The starting design is a 68-residue minibinder that lays its first strand alongside a strand of bacterial 3-dehydroquinate dehydratase and rests its helix against a helix of that target.

Target sequence: MTNPPGSTPTGPSPSGAPLPRILVLNGPNLNLLGTREPALYGHDTLADAERLAVEAGARAGFAVECLQSNHEGVLIDRIQAARGTAGEADGGIAGIVLNAGGLTHTSVALRDALAAVAIPFVEVHVSNVHAREPFRHHSFLSAIASAVIVGAGIAGYGWAVELLARRTATAS

Starting binder sequence: GKFSLIVRARDGDESVVYVYEYETERDDDDDDGFTEEQLEEMREIMLELFEEALAEVRELRARRRARQ

Structure prediction before any mutation:
């Protein structure tokens, strides 16, 4: 079977404008998800989490951009670059999903970056951090997050995207 | 395993926090944590709490404007 000449791929949104974007950020060591401590994290990978986020975004009319870094400054720079882009014709950042890894429990700098850009964000943890070491019980991020999803595995990523998409829709 | 959801309704300096927790009686070494059915139930509760939080943001905003 052959397609008609010039196959008709799916184009951009009906309006022709770029989709609004949700930024999915993963902090240190999350590139190892699925290969490290499977009794704690299971076998799902970072790529699986990113796929769930992208699929949730597509269903809600959002493009999803994913970035993982072991470098705090890279995460901070990307958050700062999102400042003031919401509502731009070129598809600004309307929300952030963040699993900061260990930086959750240590980084005032990351907290300050999120507060400064004032973009709604959802904090995600794959495992139940509250059942682990005492130093994981406190989050520098949770007081300023729109929501915190803990212990749902990688499902939390898709749910976080869905929440941000719904929040954006009701804000307009 | 244990699932926690916190949703924050916030306007300025005022906030209301919505919390849902689901926990099995087993220790934290449970393999997959939750079944597909449990995950869908948790997602539905998450969406309900989120709608309550959105309604509360509107209420907080209205009260702040009334005080100005």
């Amino acid at each position: 079977m052959t397609n008609p000449p010039g196959s008709t791929p799916t184009g951009p949104s009906p309006s022709g404008a770029p989709l609004p974007r949700i930024l999915v950020l993963n902090g240190p060591n999350l590139n190892l998800l699925g290969t490290r401590e499977p009794a704690l994290y299971g076998h799902d990978t970072l790529a699986d989490a990113e796929r769930l986020a992208v699929e949730a975004g597509a269903r809600a009319g959002f493009a999803v951009e994913c970035l993982q870094s072991n470098h705090e400054g890279v995460l901070i720079d990307r958050i700062q670059a999102a400042r003031g882009t919401a509502g731009e014709a070129d598809g600004g950042i309307a929300g952030i999903v963040l699993n900061a890894g260990g930086l959750t429990h240590t980084s005032v700098a990351l907290r300050d970056a999120l507060a400064a850009v004032a973009i709604p964000f959802v904090e995600v943890h794959v495992s139940n951090v509250h059942a682990r070491e005492p130093f994981r019980h406190h989050s520098f991020l949770s007081a300023i997050a729109s929501a915190v999803i803990v212990g749902a595995g990688i499902a939390g990523y898709g749910w976080a995207v869905e929440l941000l998409a719904r929040r954006t829709a009701t804000a307009s | 395993g244990k699932f926690s959801l916190i949703v924050r309704a916030r306007d300025g300096d005022e906030s209301v926090v919505y919390v849902y927790e689901y926990e099995t009686e087993r220790d934290d070494d449970d393999d997959d944590g939750f079944t597909e059915e449990q995950l869908e139930e948790m997602r539905e509760i998450m969406l309900e709490l989120f709608e309550e939080a959105l309604a509360e943001v509107r209420e907080l905003r209205a009260r702040r404007r009334a005080r100005q």

Residues numbered above 100 are the target's, and all others named here are the binder's. Ser4, Ile6 and Arg8 form backbone hydrogen bonds with target Val150, Val148 and Ser146. Phe3, Leu39, Met42, Arg43 and Met46 gather around target Trp159, while Arg43 and Glu51 make salt bridges to Glu162 and Arg166. All structures and binding outcomes here are computed, not measured.

Problem: With Val7 to Ser in the first strand and Met42 to Trp in the helix, is the binder predicted to hold the target more tightly?

Solution: No, far less tightly, so the starting design stays. Val7 only grazes the target and Met42 rests on Trp159, but the variant cannot be placed reliably. A bulky indole replacing flexible methionine may crowd Trp159, or serine may weaken the strand.

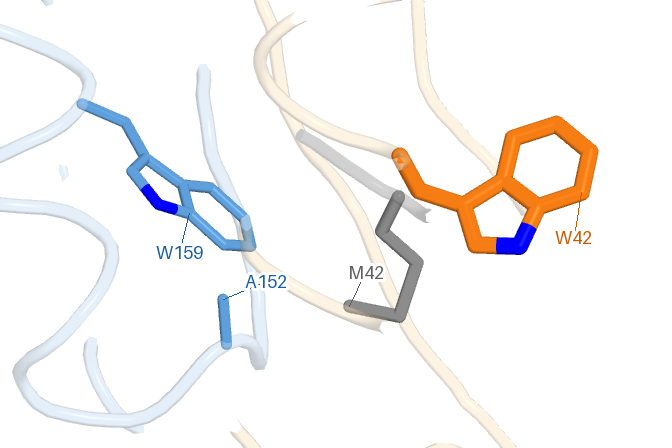
Met42 to Trp, overlaid on the earlier pose, with the old side chain gray, the new one orange and target Ala152 and Trp159 blue. In every panel, a dashed line is a polar contact in that particular model; the discussion ignores those that don't recur across predictions.

Problem: What is the predicted effect on binding of Phe34 to Ser in a loop and Leu47 to Ala in the helix?

Solution: Negative, and strongly so. Phe34 brushes target Gly151 and Leu47 leans on Arg166, whereas the variant has no dependable pose. Both mutations remove hydrophobic bulk that may support the fold or the interface, and neither is kept.

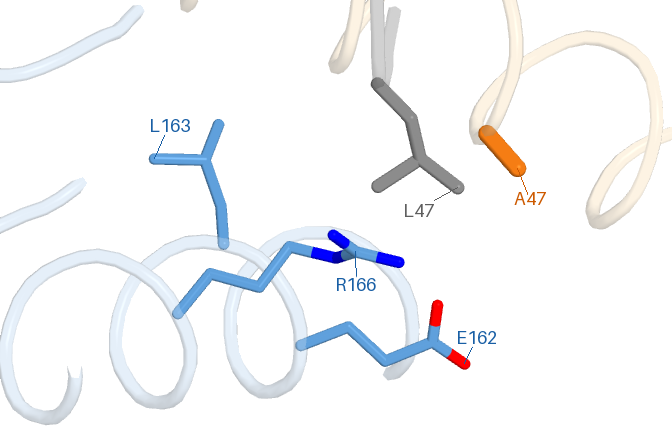
Leu47 to Ala beside target Glu162, Leu163 and Arg166.

Problem: Do Phe34 to Val and, late in the helix, Arg58 to Gln compromise modelled recognition of the target?

Solution: Yes, severely, and both are dropped. Only glancing contacts with target Gly151 and Thr170 disappear, which hardly explains the result. Phe34 may help shape the binder itself, though its role is not isolated.

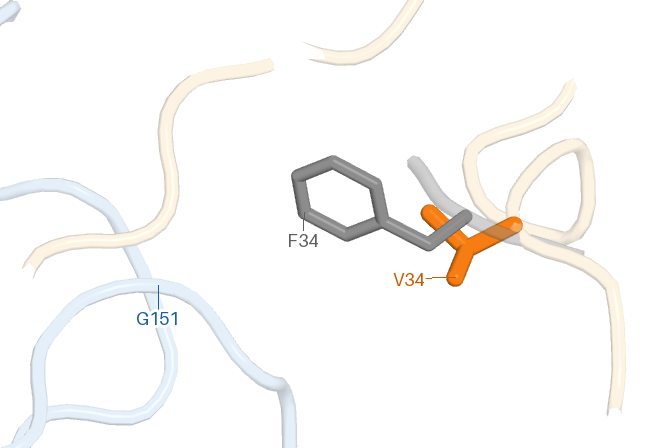
Phe34 to Val near target Gly151.

Problem: Are Val7 to Phe and Arg58 to Lys expected to bring a gain of affinity?

Solution: No, they reduce predicted affinity, and the starting design stands. Phe7 reaches target Ala147 and Leu163, and Leu5 and Met42 gain packing, while Lys58 loses a faint contact with Thr170. The added contacts do not account for the decline; perhaps the ring fits only with strain.

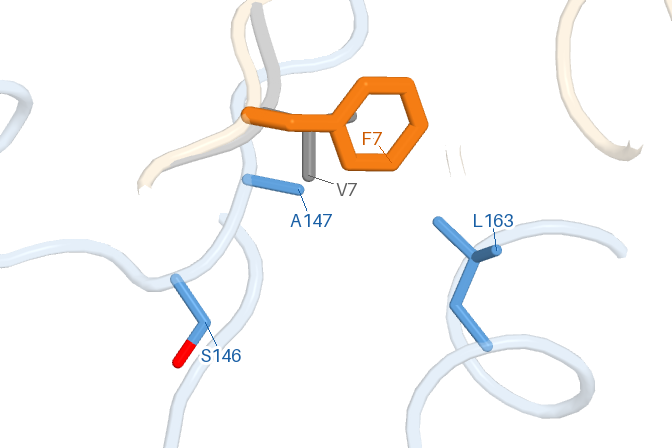
Val7 to Phe with target Ser146, Ala147 and Leu163.

Problem: Does the variant with Ile6 to Trp in the first strand and Arg43 to Asn in the helix bind more tightly in the model?

Solution: No, predicted binding is far weaker, and the pair is discarded. Ile6 pairs with target Val148, and Arg43 lies against Trp159 while bridging to Glu162. The variant finds no convincing placement. Asparagine lacks arginine's charge and reach, and tryptophan may be too large here.

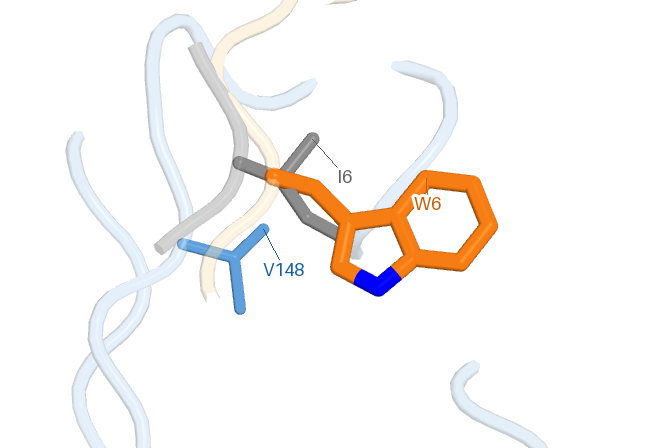
Ile6 to Trp, overlaid on the earlier pose, beside target Val148.

Problem: What is the computed effect on binding of Leu5 to His and Arg10 to Leu, both in the first strand?

Solution: Sharply negative, so neither stays. Leu5 skims target Val148 and Ile149, Arg10 skims Ile144, and the variant's position is uncertain. Such light contacts explain little, though polar histidine could disturb hydrophobic packing that steadies the strand.

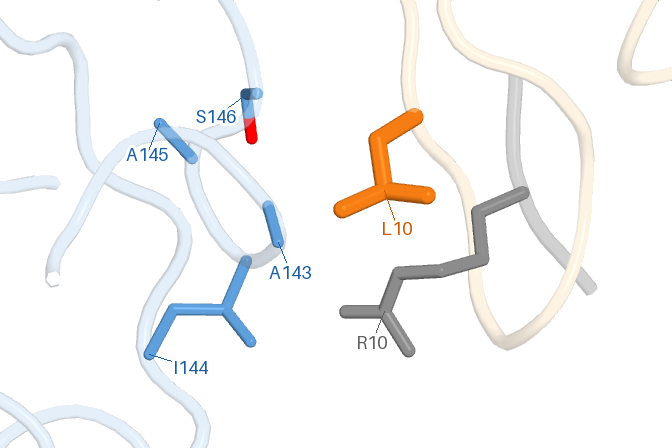
Arg10 to Leu near target Ala143, Ile144, Ala145 and Ser146.

Problem: Do Ile6 to Met and, in the second strand, Glu21 to Ser compromise recognition?

Solution: No, predicted recognition improves, and this becomes the best design so far. Met6 keeps the backbone bond and packing with target Val148 and also reaches Ala147. Arg8 shifts its packing from Ala143 to Ser146, and Arg58 gains a hydrogen bond to the Thr170 backbone. Position 21 has no lasting contact before or after, so flexible, unbranched methionine is the likelier contributor, although the two are not tested apart.

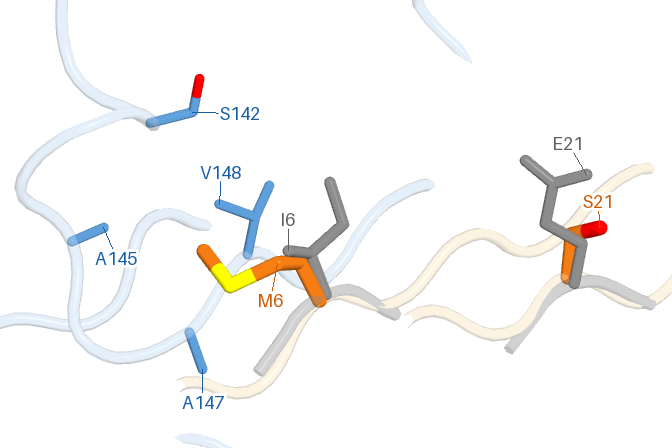
Ile6 to Met and Glu21 to Ser with target Ser142, Ala145, Ala147 and Val148.

Problem: Are Leu39 to Phe and Leu47 to Met, both in the helix, a gain-of-affinity pair?

Solution: No, computed affinity falls, and both leucines stay. Phe39 adds target Ala152 and Ala155 to its Trp159 contact, while Met47 keeps Arg166 and trades Glu162 for Leu163. Arg58 loses its bond to Thr170, so the new side chains may shift how the helix sits.

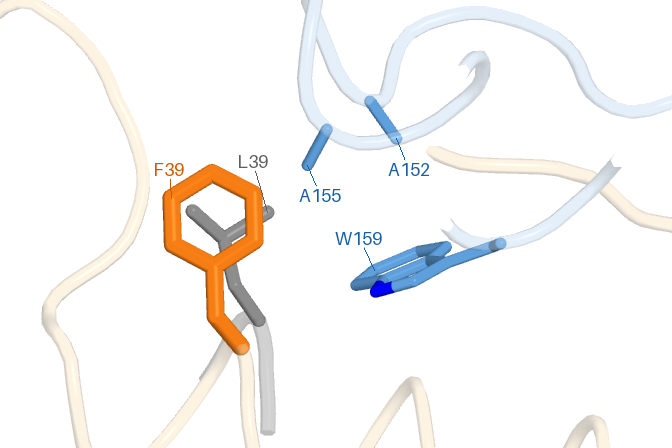
Leu39 to Phe with target Ala152, Ala155 and Trp159.

Problem: With Ala9 to Val in the first strand and Glu51 to Asp in the helix, is tighter binding predicted?

Solution: Yes, and both mutations join the best design so far. Neither residue at position 9 holds a steady target contact, and Asp51 preserves the salt bridge to Arg166. Arg43 now packs against Glu162, which Leu47 releases, and no longer sits near the like-charged Arg166. The shorter acid may arrange these charges better, or valine may stabilize the strand.

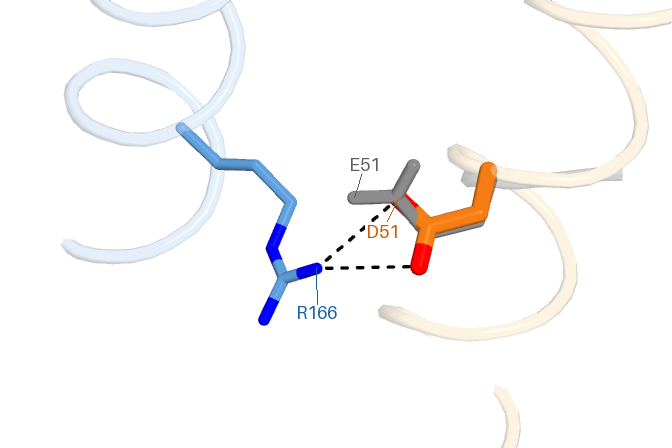
Glu51 to Asp beside target Arg166.

Problem: How do Phe3 to Trp in the first strand and Arg43 to Lys affect predicted binding?

Solution: Negatively, and neither is carried forward. Trp3 still meets target Ala152 and Trp159, and Lys43 retains arginine's packing and its salt bridge to Glu162. Unchanged partners leave the loss unexplained, though exact shape around Trp159 may matter.

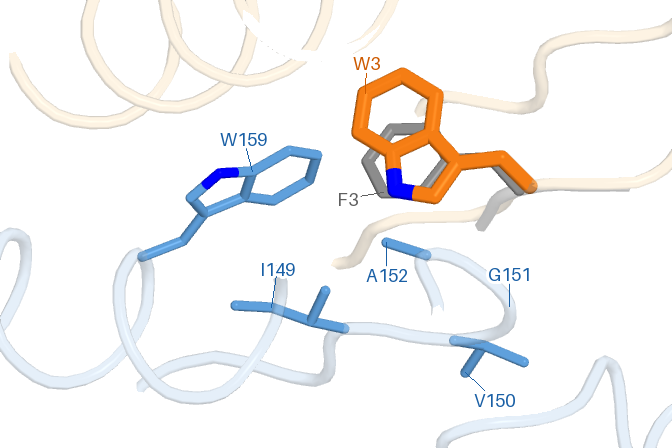
Phe3 to Trp with target Ile149, Val150, Gly151, Ala152 and Trp159.

Problem: Do the helix mutations Phe50 to His and Leu54 to Ala compromise recognition?

Solution: No, modelled recognition is about the same, and the best design so far stays. His50 lies against target Leu163, Arg166 and Arg167 as phenylalanine does, suggesting that either flat ring serves. Ala54 gives up Thr170 and Arg58 loses its bond there, so that edge seems to contribute little.

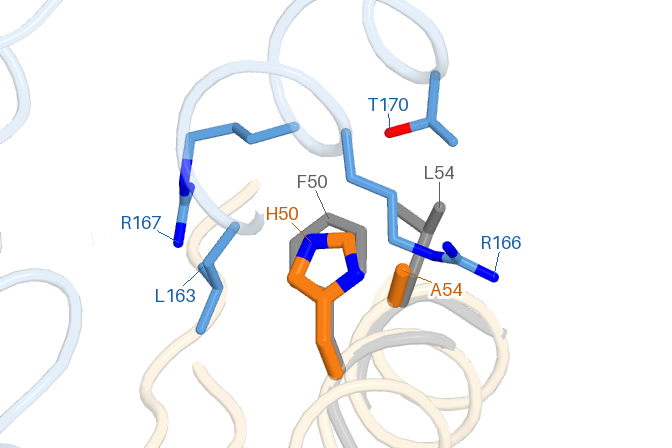
Phe50 to His and Leu54 to Ala with target Leu163, Arg166, Arg167 and Thr170.

Problem: Do Phe3 to Tyr and Phe34 to Asn raise affinity?

Solution: No, predicted affinity drops steeply, and both are set aside. Tyr3 leaves target Ala152 and Trp159 for Gly151, while Asn34 loses a light touch on Gly151. The added hydroxyl may suit that nonpolar patch poorly, but the earlier steps that replace Phe34 fare badly too, so either mutation could be responsible.

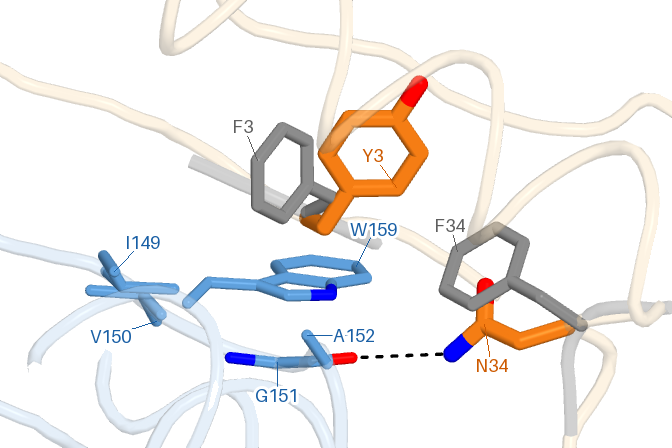
Phe3 to Tyr and Phe34 to Asn near target Gly151, Ala152 and Trp159.

Problem: Does a variant with Ser4 to His in the first strand and Arg58 to Lys bind more tightly than the best design so far?

Solution: No, it is predicted to bind about as tightly and is not adopted. His4 keeps serine's packing and backbone bond with target Val150, a bond that needs no particular side chain. Lys58 loses the hydrogen bond to Thr170 at little apparent cost.

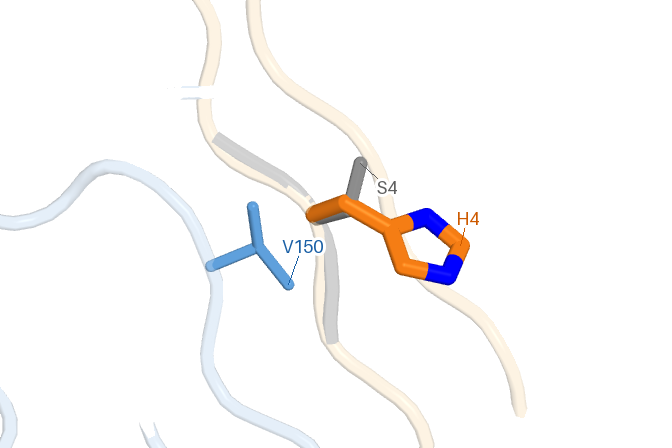
Ser4 to His beside target Val150.

Problem: What is the expected effect on binding when Ser4 to His comes with Leu54 to Ala?

Solution: Neutral, so nothing is carried forward. The pairing with target Val150 holds, while positions 54 and 58 lose their packing and hydrogen bond at Thr170. This again suggests that the grip on Thr170 is dispensable.

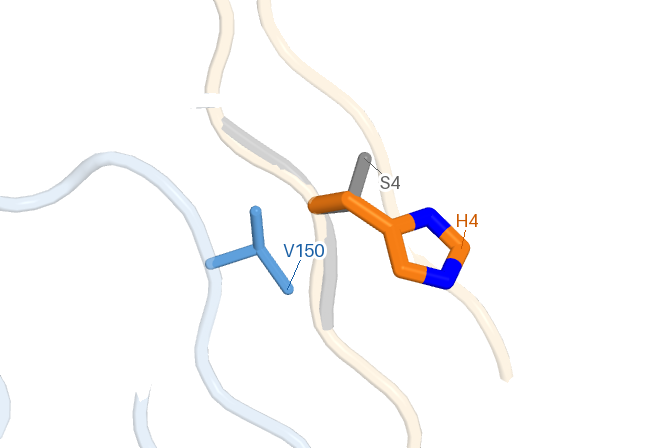
Ser4 to His with target Val150.

Problem: Do Leu5 to Ala and Leu47 to Phe compromise recognition?

Solution: Yes, predicted recognition suffers, and the leucines remain. Ala5 no longer brushes target Ile149. Phe47 spreads from Arg166 onto Glu162 and Leu163, while Arg43 loses its packing on Glu162. The ring may intrude on this charged cluster, or alanine may leave a gap beneath the strand.

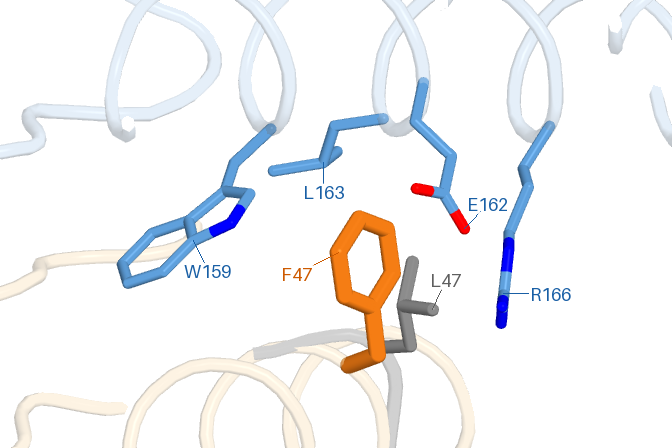
Leu47 to Phe among target Trp159, Glu162, Leu163 and Arg166.

Problem: Is Val7 to Ile with Arg58 to Lys a gain-of-affinity combination?

Solution: No, computed affinity is essentially unchanged, and the pair is not kept. Ile7 grazes target Ser146 and Ala147 just as valine does, and Lys58 gives up the Thr170 bond. Since lysine appears tolerated, the earlier loss with Phe7 and Lys58 more likely reflects the ring, though that step starts from a different design.

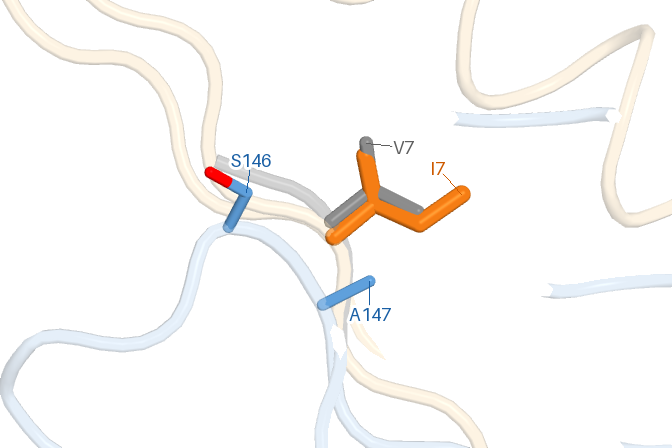
Val7 to Ile near target Ser146 and Ala147.

Problem: Is binding predicted to be tighter with Ser4 to His and Phe50 to His together?

Solution: No, about equally tight, so the best design so far is retained. His4 keeps the backbone bond to target Val150 but stops packing against it. His50 preserves the contacts with Leu163, Arg166 and Arg167, and the Arg8 backbone gains a hydrogen bond to Arg167. Both positions seem to accept a polar ring.

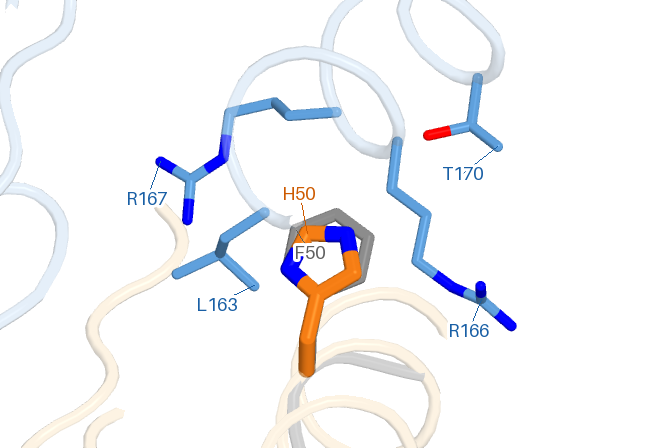
Phe50 to His with target Leu163, Arg166, Arg167 and Thr170.

The best design overall carries Ile6 to Met, Ala9 to Val, Glu21 to Ser and Glu51 to Asp. It is predicted to bind far better than the start, with a confidently modelled interface.

Final binder sequence: GKFSLMVRVRDGDESVVYVYSYETERDDDDDDGFTEEQLEEMREIMLELFDEALAEVRELRARRRARQ

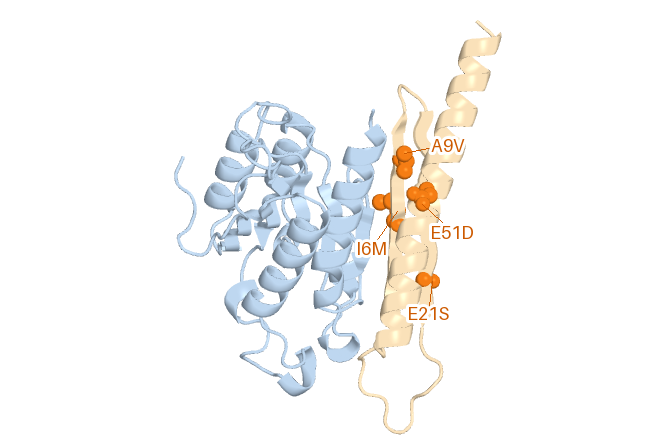
The whole final complex, with the target pale blue, the binder pale orange and side chains that differ from the start as orange spheres.

For this target, the predictions favor a strand whose backbone pairs with Val150, Val148 and Ser146 through binder positions 4, 6 and 8. Position 4 accepts serine or histidine, position 6 does well with flexible methionine, and Arg8 supplies hydrogen bonds to the target loop at Ser142, Ala143 and Ala145. They also favor a hydrophobic cluster of Phe3, Leu39, Met42 and Met46 around Trp159, flanked by complementary charges: Arg43 against Glu162 and an acid at position 51 against Arg166, with Leu47 between them. Either tested ring serves at position 50, and the Thr170 contacts appear optional.

Because every mutation comes paired with another, the warnings are inferences. The predictions argue against replacing Phe3, Leu5, Phe34, Arg43 or Leu47, even though Leu5 and Phe34 scarcely meet the target. They also disfavor large aromatic side chains at positions 6, 7, 39, 42 and 47, including those that touch more of the target.